User: What is the target, and where does the binder sit on it?

Reply: The target is a type 1 fimbrial protein from Salmonella enterica, a subunit of hair-like surface fibres. The site is a groove between a strand near the start of its chain and another near the end. The binder lays its own first strand into this groove and forms backbone hydrogen bonds with both sides.

User: Here is the target sequence: MTRTVDLGNITQGAIKAAGQNASVANKPLVFNVTACPASTQSVGIKFDYTADSTHSQYLANTGTGAGVLLGITDDNDALLTTGSTVNAANLDTKAGTATVNAKVQAYRTAATDADITAGDIASTATVTVDMH

And here is the starting binder: SQTYTLLFFAAQDDGNRRRVPYLDEAEGVAYLVYVSPDGLRFSAYLYRPDAKREDPSPAQLERAARIALERLRAEQ

Co-folded model of the target and the binder:
């Protein structure tokens, strides 16, 4: 099972205007978990990804663009390292449902504008739904 | 517990192009089809460990193009 999230076009002007490590785009990652057993005490989404070789907080990019990397955050914009879990705040054991809210965000990583190269940013993560 | 894959795309680009992702789940490949007045351009990304690292065939590109154009037409 595979799902795509497209953060769209990010102009080089917007990237150049941003500070290093500033977010320049984001999209919500909302996970609606259903059929939770009545005994469930917590629901979470664990994210696993290959990190960038020099920025462990960002996903590796397999596209040709440079100077921007993606990161996964919780709903408070806190970056998640690989293997981190975001827990649902609103587990409803009667309905057997929970919602987990995260984001994917694009960050300027280039220290100088010369390091910004047009192209695709493409990254992957593995999501594990955990119920305890 | 269940696992699945998220594919994330962005483009840093000053161009005005439409981008249509197409997943070939059998091959484990995601195609990005860029549609512009000048024609179509393609990027292909492996997203499963068992996916082959080969250039897409002409047949695979034709299928991705057809699907991308159908989706864009349906959005009108």

How should I read the trials?

Reply: Each trial mutates the best binder so far, the parent sequence, and is compared with it. All structures and effects come from computer prediction, and none is confirmed by experiment.

User: The first trial is L32M with Y47F. In the binder's third and fourth strands, L32 grazes target D120 and Y47 rests on target T2. Is binding tightened or loosened?

Reply: Tightened, by the look of the prediction, so both mutations are carried forward. F47 now packs on target A122, while M32 only brushes target D6. Losing the hydroxyl may suit the ring to a nonpolar neighbour, but neither mutation can take sole credit.

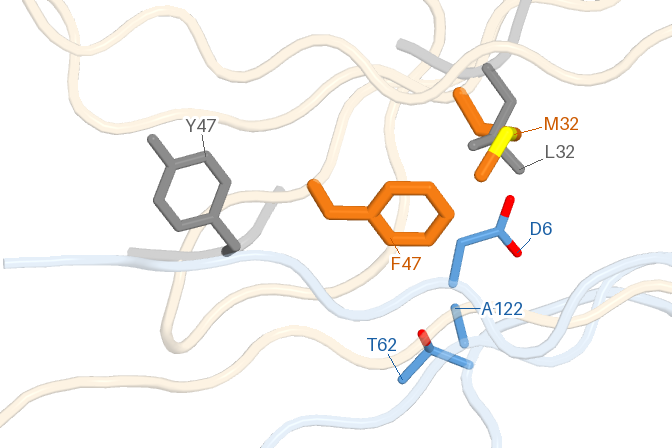
Y47F and L32M near target D6, T62 and A122, with old side chains gray, new ones orange and target residues blue. Here and below, any dashes link polar atoms that lie close in one sampled model; the discussion ignores those that don't recur across predictions.

User: In the binder's first strand, Q2 pairs with and packs on target V129, and T3 lies against target T128. How do Q2T and T3V affect recognition?

Reply: Predicted recognition looks essentially the same, and the parent sequence stays. T2 preserves the contacts with target V129, while V3 only skims the surface. The backbone pairing survives, which probably explains the tolerance.

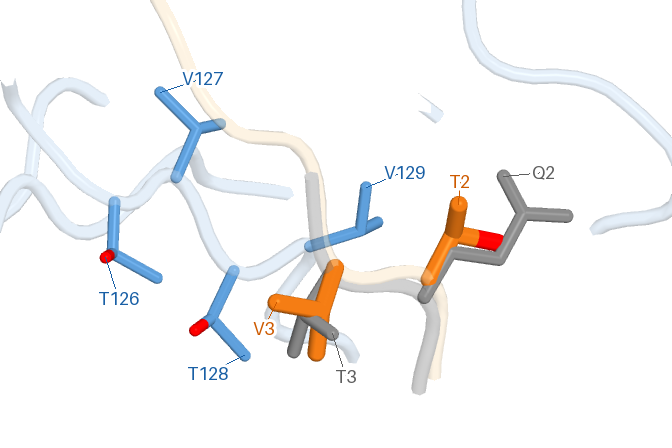
Q2T and T3V beside target T126, V127, T128 and V129.

User: Next come Q2R and G15S. Binder Q2 still sits on target V129, and G15, in a loop, hardly reaches target N9. Is this variant expected to keep, gain or lose binding?

Reply: It is likely to gain binding, and becomes the parent sequence. R2 keeps the old contacts, packs on target M131 and hydrogen-bonds to the backbone of target T34 and A35. S15 makes no lasting contact, so arginine's reach is the likelier cause, though it is not tested alone. Elsewhere, binder R53 gains a salt bridge to target D120.

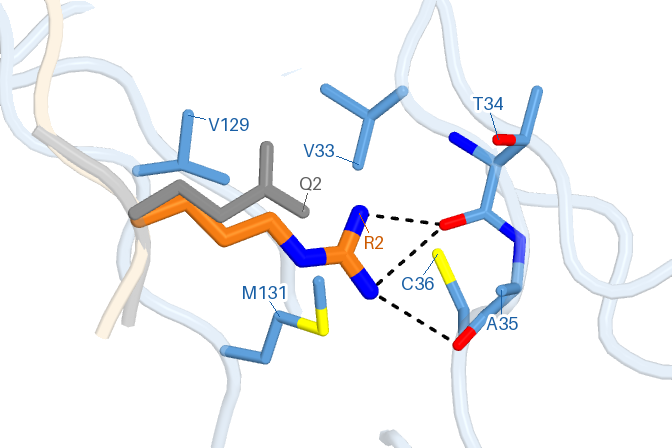
Q2R near target T34, A35, V129 and M131.

User: R19, in the binder's second strand, forms a salt bridge with target D6 and a hydrogen bond to the backbone of target G8. Does R19P leave binding unchanged?

Reply: No, predicted binding drops sharply. P19 rests on target G8 and N9 but makes neither polar interaction. Proline lacks both the charge and a backbone NH, so it may disturb the binder's strand as well as removing the salt bridge.

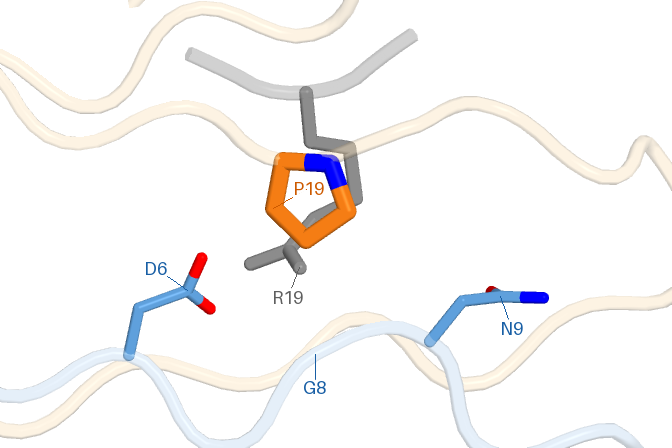
R19P beside target D6, G8 and N9.

User: Binder F9, in the first strand, packs on target T4, D6 and A122, while loop residue R53 has that bridge to target D120. Do F9Y and R53Y give better affinity than the parent sequence has?

Reply: No, predicted affinity is far poorer. The complex cannot be modelled reliably, so there are no new contacts to read. Losing the charge pair is a plausible cause, but this trial cannot separate the mutations.

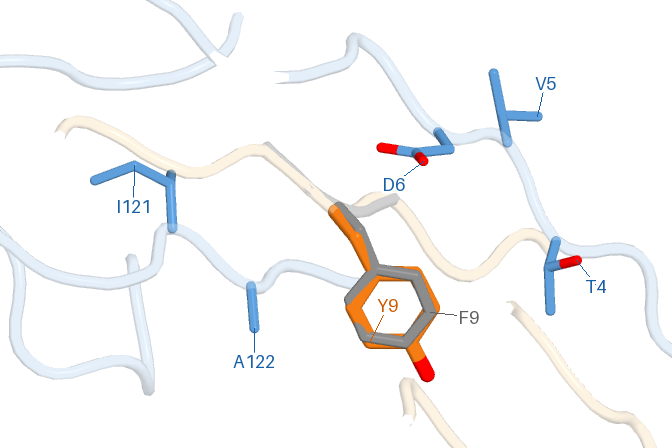
F9Y with target T4, D6 and A122.

User: Now F9Y comes with A51G. Binder A51, in a loop, touches target T62 and T124 and hydrogen-bonds to T62 through its backbone. Does binding tighten or loosen?

Reply: It loosens in the prediction. Y9 keeps its backbone pairing but leaves target A122, and G51 retains the hydrogen bond while losing the packing. Either loss could contribute, as could glycine's flexibility.

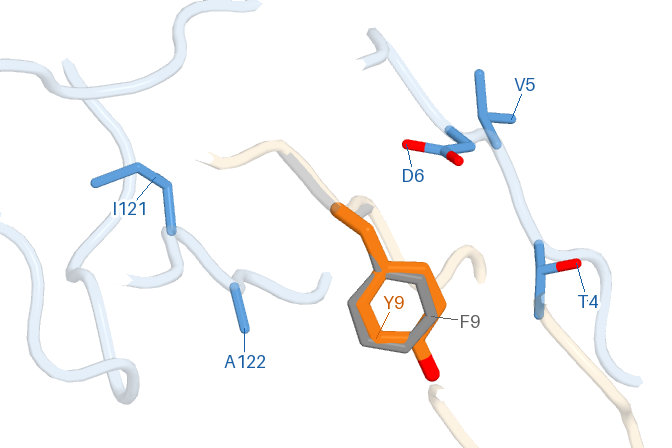
F9Y near target T4, V5, D6 and A122.

User: Binder A10 pairs with and packs on target I121, and the backbone of D13, in the following loop, bonds to target N9. What do A10Y and D13L do to recognition?

Reply: Predicted recognition suffers badly, and no trustworthy arrangement of the complex emerges. Position 10 faces into the groove, where tyrosine may be too large, although replacing the loop's aspartate with leucine could also matter.

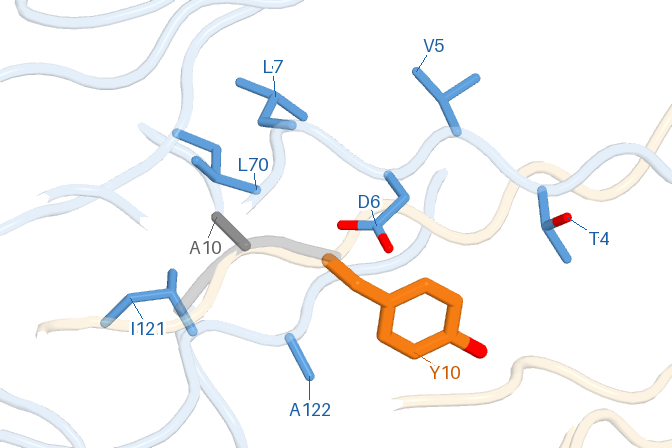
A10Y among target V5, L7, L70 and I121.

User: What about F9Y alone, replacing the ring that lies on target T4, D6 and A122? Should it keep, gain or lose binding?

Reply: It is likely to lose binding. Y9 holds its backbone pairing and touches target T4 and A122, but no longer D6, and binder A51 loses its hold on target T62. No variant carrying this hydroxyl shows it finding a target partner, so it may cost desolvation without any return.

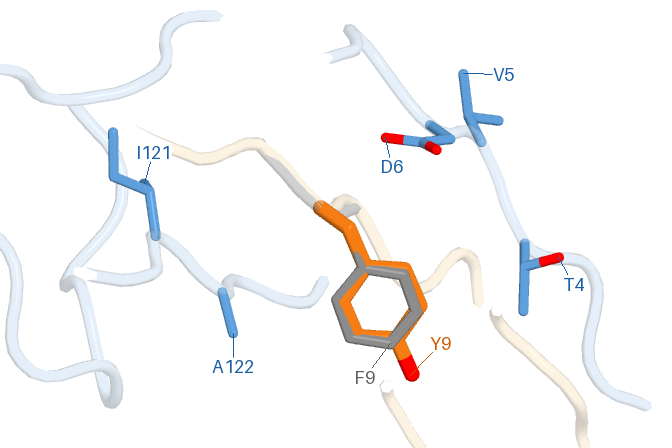
F9Y against target T4, D6, I121 and A122.

User: Binder F8 fills a pocket lined by target V5, L29, L59, L70, I72 and V104. Further along the strand, A11 pairs with the backbone of target G8 and I10. Do F8L and A11S leave binding unchanged?

Reply: Yes, predicted binding is about unchanged, and the parent sequence stays. L8 reaches only V5, I72 and V104 in that pocket, while S11 adds a hydrogen bond to target N9. A loss and a gain may be cancelling.

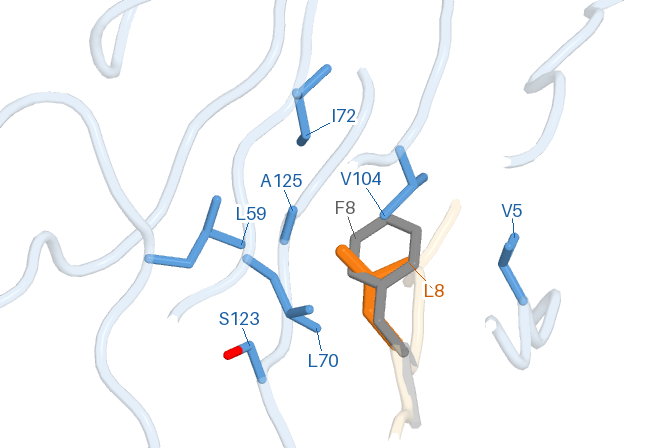
F8L among target V5, L59, L70, I72 and V104.

User: Binder L7 pairs with target R3 and V5 and packs on target T4 and T124, while binder F47 covers target A122. Do L7R and F47D improve affinity over the parent sequence?

Reply: No, predicted affinity is much poorer, and the binder's placement is too uncertain to assign contacts. Both mutations put charges where nonpolar side chains cover the target's strands, which probably spoils that packing.

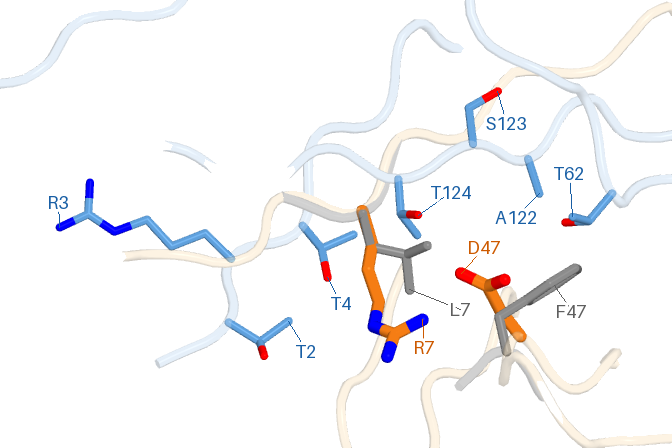
L7R and F47D near target T4, A122 and T124.

User: Binder S1 only grazes target T128 and V129. Binder T5 pairs with target M1 and R3 and touches target T2. With S1F and T5Y, is binding tighter or looser?

Reply: Much looser, as modelled. F1 finds no stable contact, and Y5 merely repeats those of threonine. Binder R2 loses target T34, A35 and M131, so the added bulk may unsettle this end of the strand.

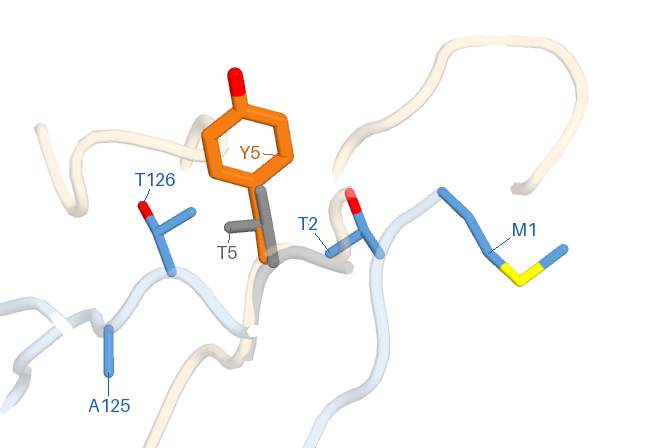
T5Y beside target M1, T2, A125 and T126.

User: Next are L7D and Q12M. Binder L7 lies on target T4 and T124. Binder Q12, at the strand's end, packs on target I15, V68 and I121 and hydrogen-bonds to the backbone of target A66. How does recognition respond?

Reply: Recognition is predicted to suffer. D7 trades its packing for a hydrogen bond to target T124, and M12 keeps the packing but cannot make glutamine's side-chain bond. Binder T5 also loses its backbone pairing. Each new side chain seems to discard something useful, though their shares are unknown.

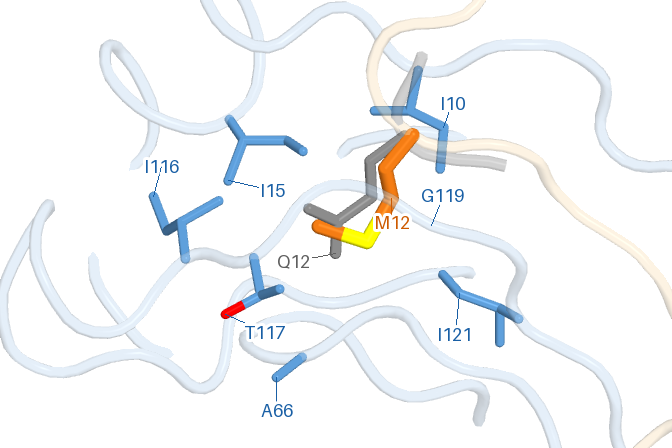
Q12M near target I15, A66, G119 and I121.

User: Binder S1 is hardly engaged, and A11 holds target G8 and I10 through its backbone. Is the variant with S1E and A11L expected to keep, gain or lose binding?

Reply: It is likely to lose binding. E1 packs on target T128, and L11 adds packing on target N9, G119 and D120, so the contacts do not explain the decline. Leucine may be a poor match for these polar neighbours.

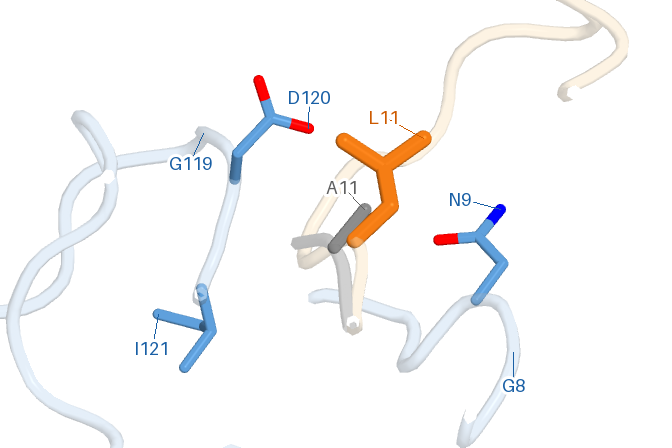
A11L beside target N9, G119 and D120.

User: Binder L6 points into the groove against target R3, L29, F31 and V127, and binder M32 brushes target D6. Do L6V and M32K leave binding unchanged?

Reply: No, predicted binding falls a long way. The shorter V6 loses target L29 and V127, while K32 forms a salt bridge with target D120. An underfilled groove may outweigh the new charge pair, though lysine could carry its own cost.

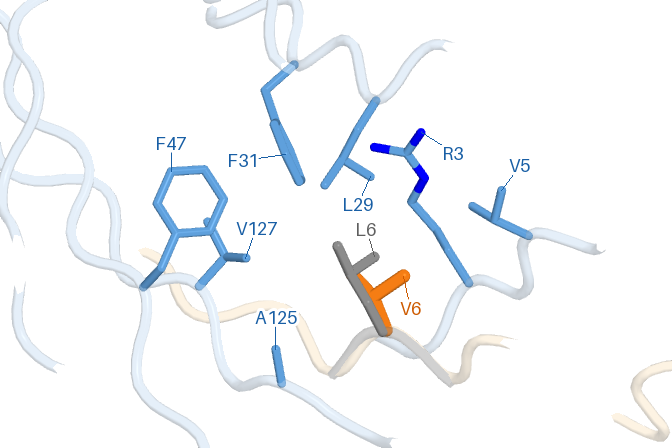
L6V among target R3, L29, F31 and V127.

User: Now F8L is paired with Y34I. Binder F8 occupies its hydrophobic pocket, and Y34, in the third strand, just reaches target D120. Is affinity better than that of the parent sequence?

Reply: No, predicted affinity is poorer. L8 again misses target L29, L59 and L70, and I34 stays marginal. The emptier pocket is the likelier cause, although Y34I may also affect the binder's fold.

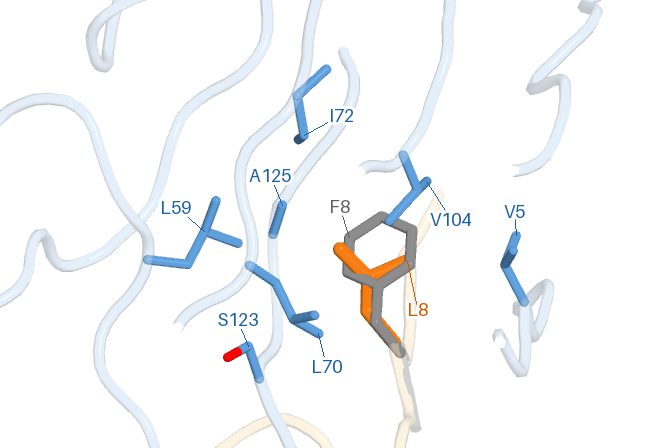
F8L in the pocket of target V5, L59, L70, I72 and V104.

User: R53D replaces the binder arginine that pairs with target D120. Is binding tightened or loosened?

Reply: Greatly loosened, according to the prediction. D53 only skims target T62 and G63, and the salt bridge is gone. This lone mutation suggests that positive charge matters here, which also fits the poor result of the variant containing R53Y.

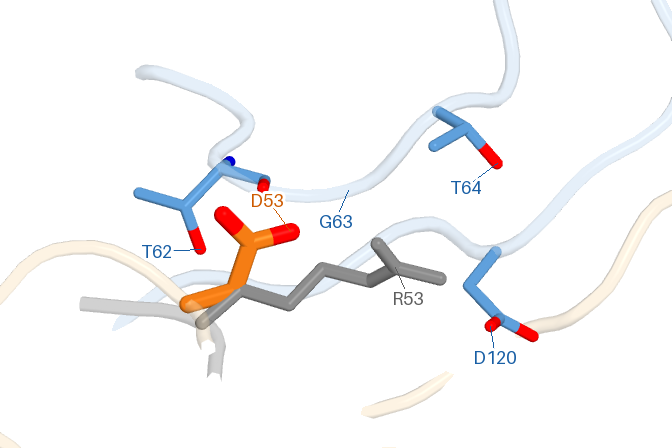
R53D near target T62, G63 and D120.

User: Binder A11 still contacts target G8 and I10 only through its backbone. How does A11S alone affect recognition?

Reply: Predicted recognition improves greatly, and this becomes the parent sequence. S11 keeps the pairing and adds a hydrogen bond to target N9, while binder D13 regains a backbone bond with target I10. A small polar side chain appears to suit this spot. The result also suggests that F8L masked the benefit when the two came together.

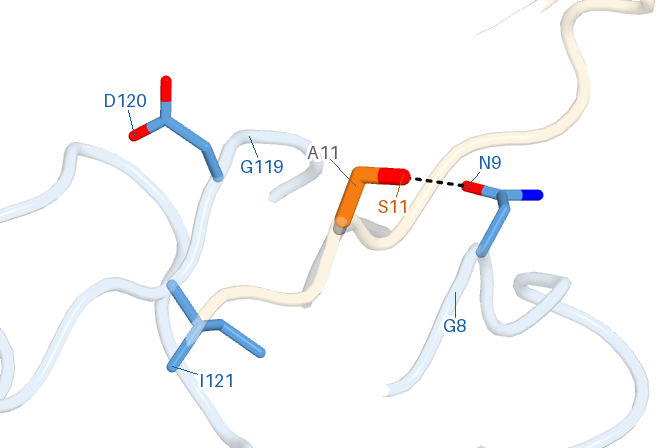
A11S beside target G8, N9 and D120.

User: Binder D13 bonds through its backbone to target N9 and I10, and L23, in the second strand, rests on target T2. With D13N and L23I, should binding be kept, gained or lost?

Reply: Much of it is likely to be lost. Yet N13 adds a hydrogen bond to target N9, and I23 extends its packing to target R3 and T4. Binder F47 does lose target D120, and binder D50 loses target T124, but the contacts offer no clear explanation for so large a drop.

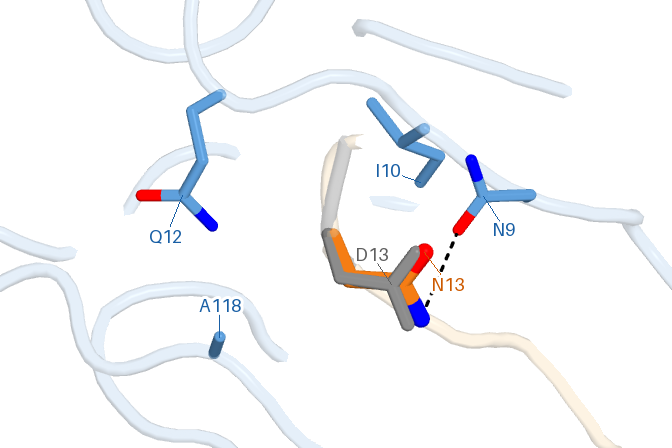
D13N near target N9, I10 and Q12.

User: Binder F8 fills its pocket, while binder Q12 packs on target I15, V68, A118 and I121 and bonds to the backbone of target A66 and T117. Do F8L and Q12A leave binding unchanged?

Reply: No, predicted binding goes down steeply. L8 packs only on target V5 and V104, and A12 retains just its backbone bonds. Shrinking two anchors together probably leaves too little holding the strand in the groove.

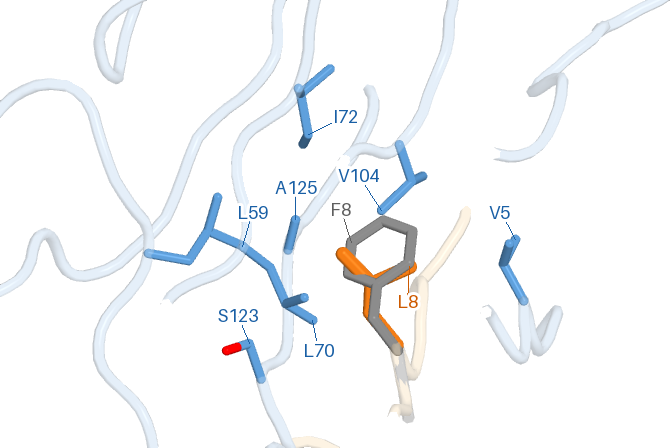
F8L surrounded by target V5, L59, L70, I72 and V104.

User: Which design is best overall?

Reply: The one carrying Q2R, A11S, G15S, L32M and Y47F. Its interface is modelled with confidence, and its predicted binding is far better than that of the starting binder.

Its sequence is: SRTYTLLFFASQDDSNRRRVPYLDEAEGVAYMVYVSPDGLRFSAYLFRPDAKREDPSPAQLERAARIALERLRAEQ

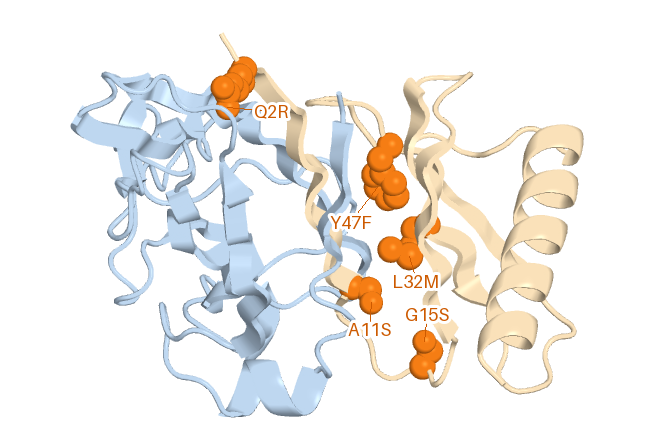
The whole final complex, with the target pale blue, the binder pale orange and the side chains that differ from the start as orange spheres.

User: So what does this target want from a binder?

Reply: The predictions favor a strand, binder positions 2 to 12, that pairs with both walls of the groove. Its inward side chains should match the available space: leucine at 6, phenylalanine at 8, a small alanine at 10, and glutamine at 12 to combine packing with hydrogen bonds. On the outer face, they favor nonpolar leucine at 7 and phenylalanine at 9 and 47. Several of these preferences rest on paired mutations and remain tentative.

Around that core, they favor serine at binder position 11 for target N9, arginine at 19 for target D6 and arginine at 53 for target D120, each supported by a single mutation. Arginine at 2 probably helps by reaching the backbone of target T34 and A35.

They disfavor tyrosine at 9, proline at 19 and aspartate at 53. Less certainly, they argue against shrinking positions 6, 8 or 12, adding bulk at 1, 5, 10 or 11, and placing charges at 7 or 47. Extra contacts alone do not guarantee better predicted binding.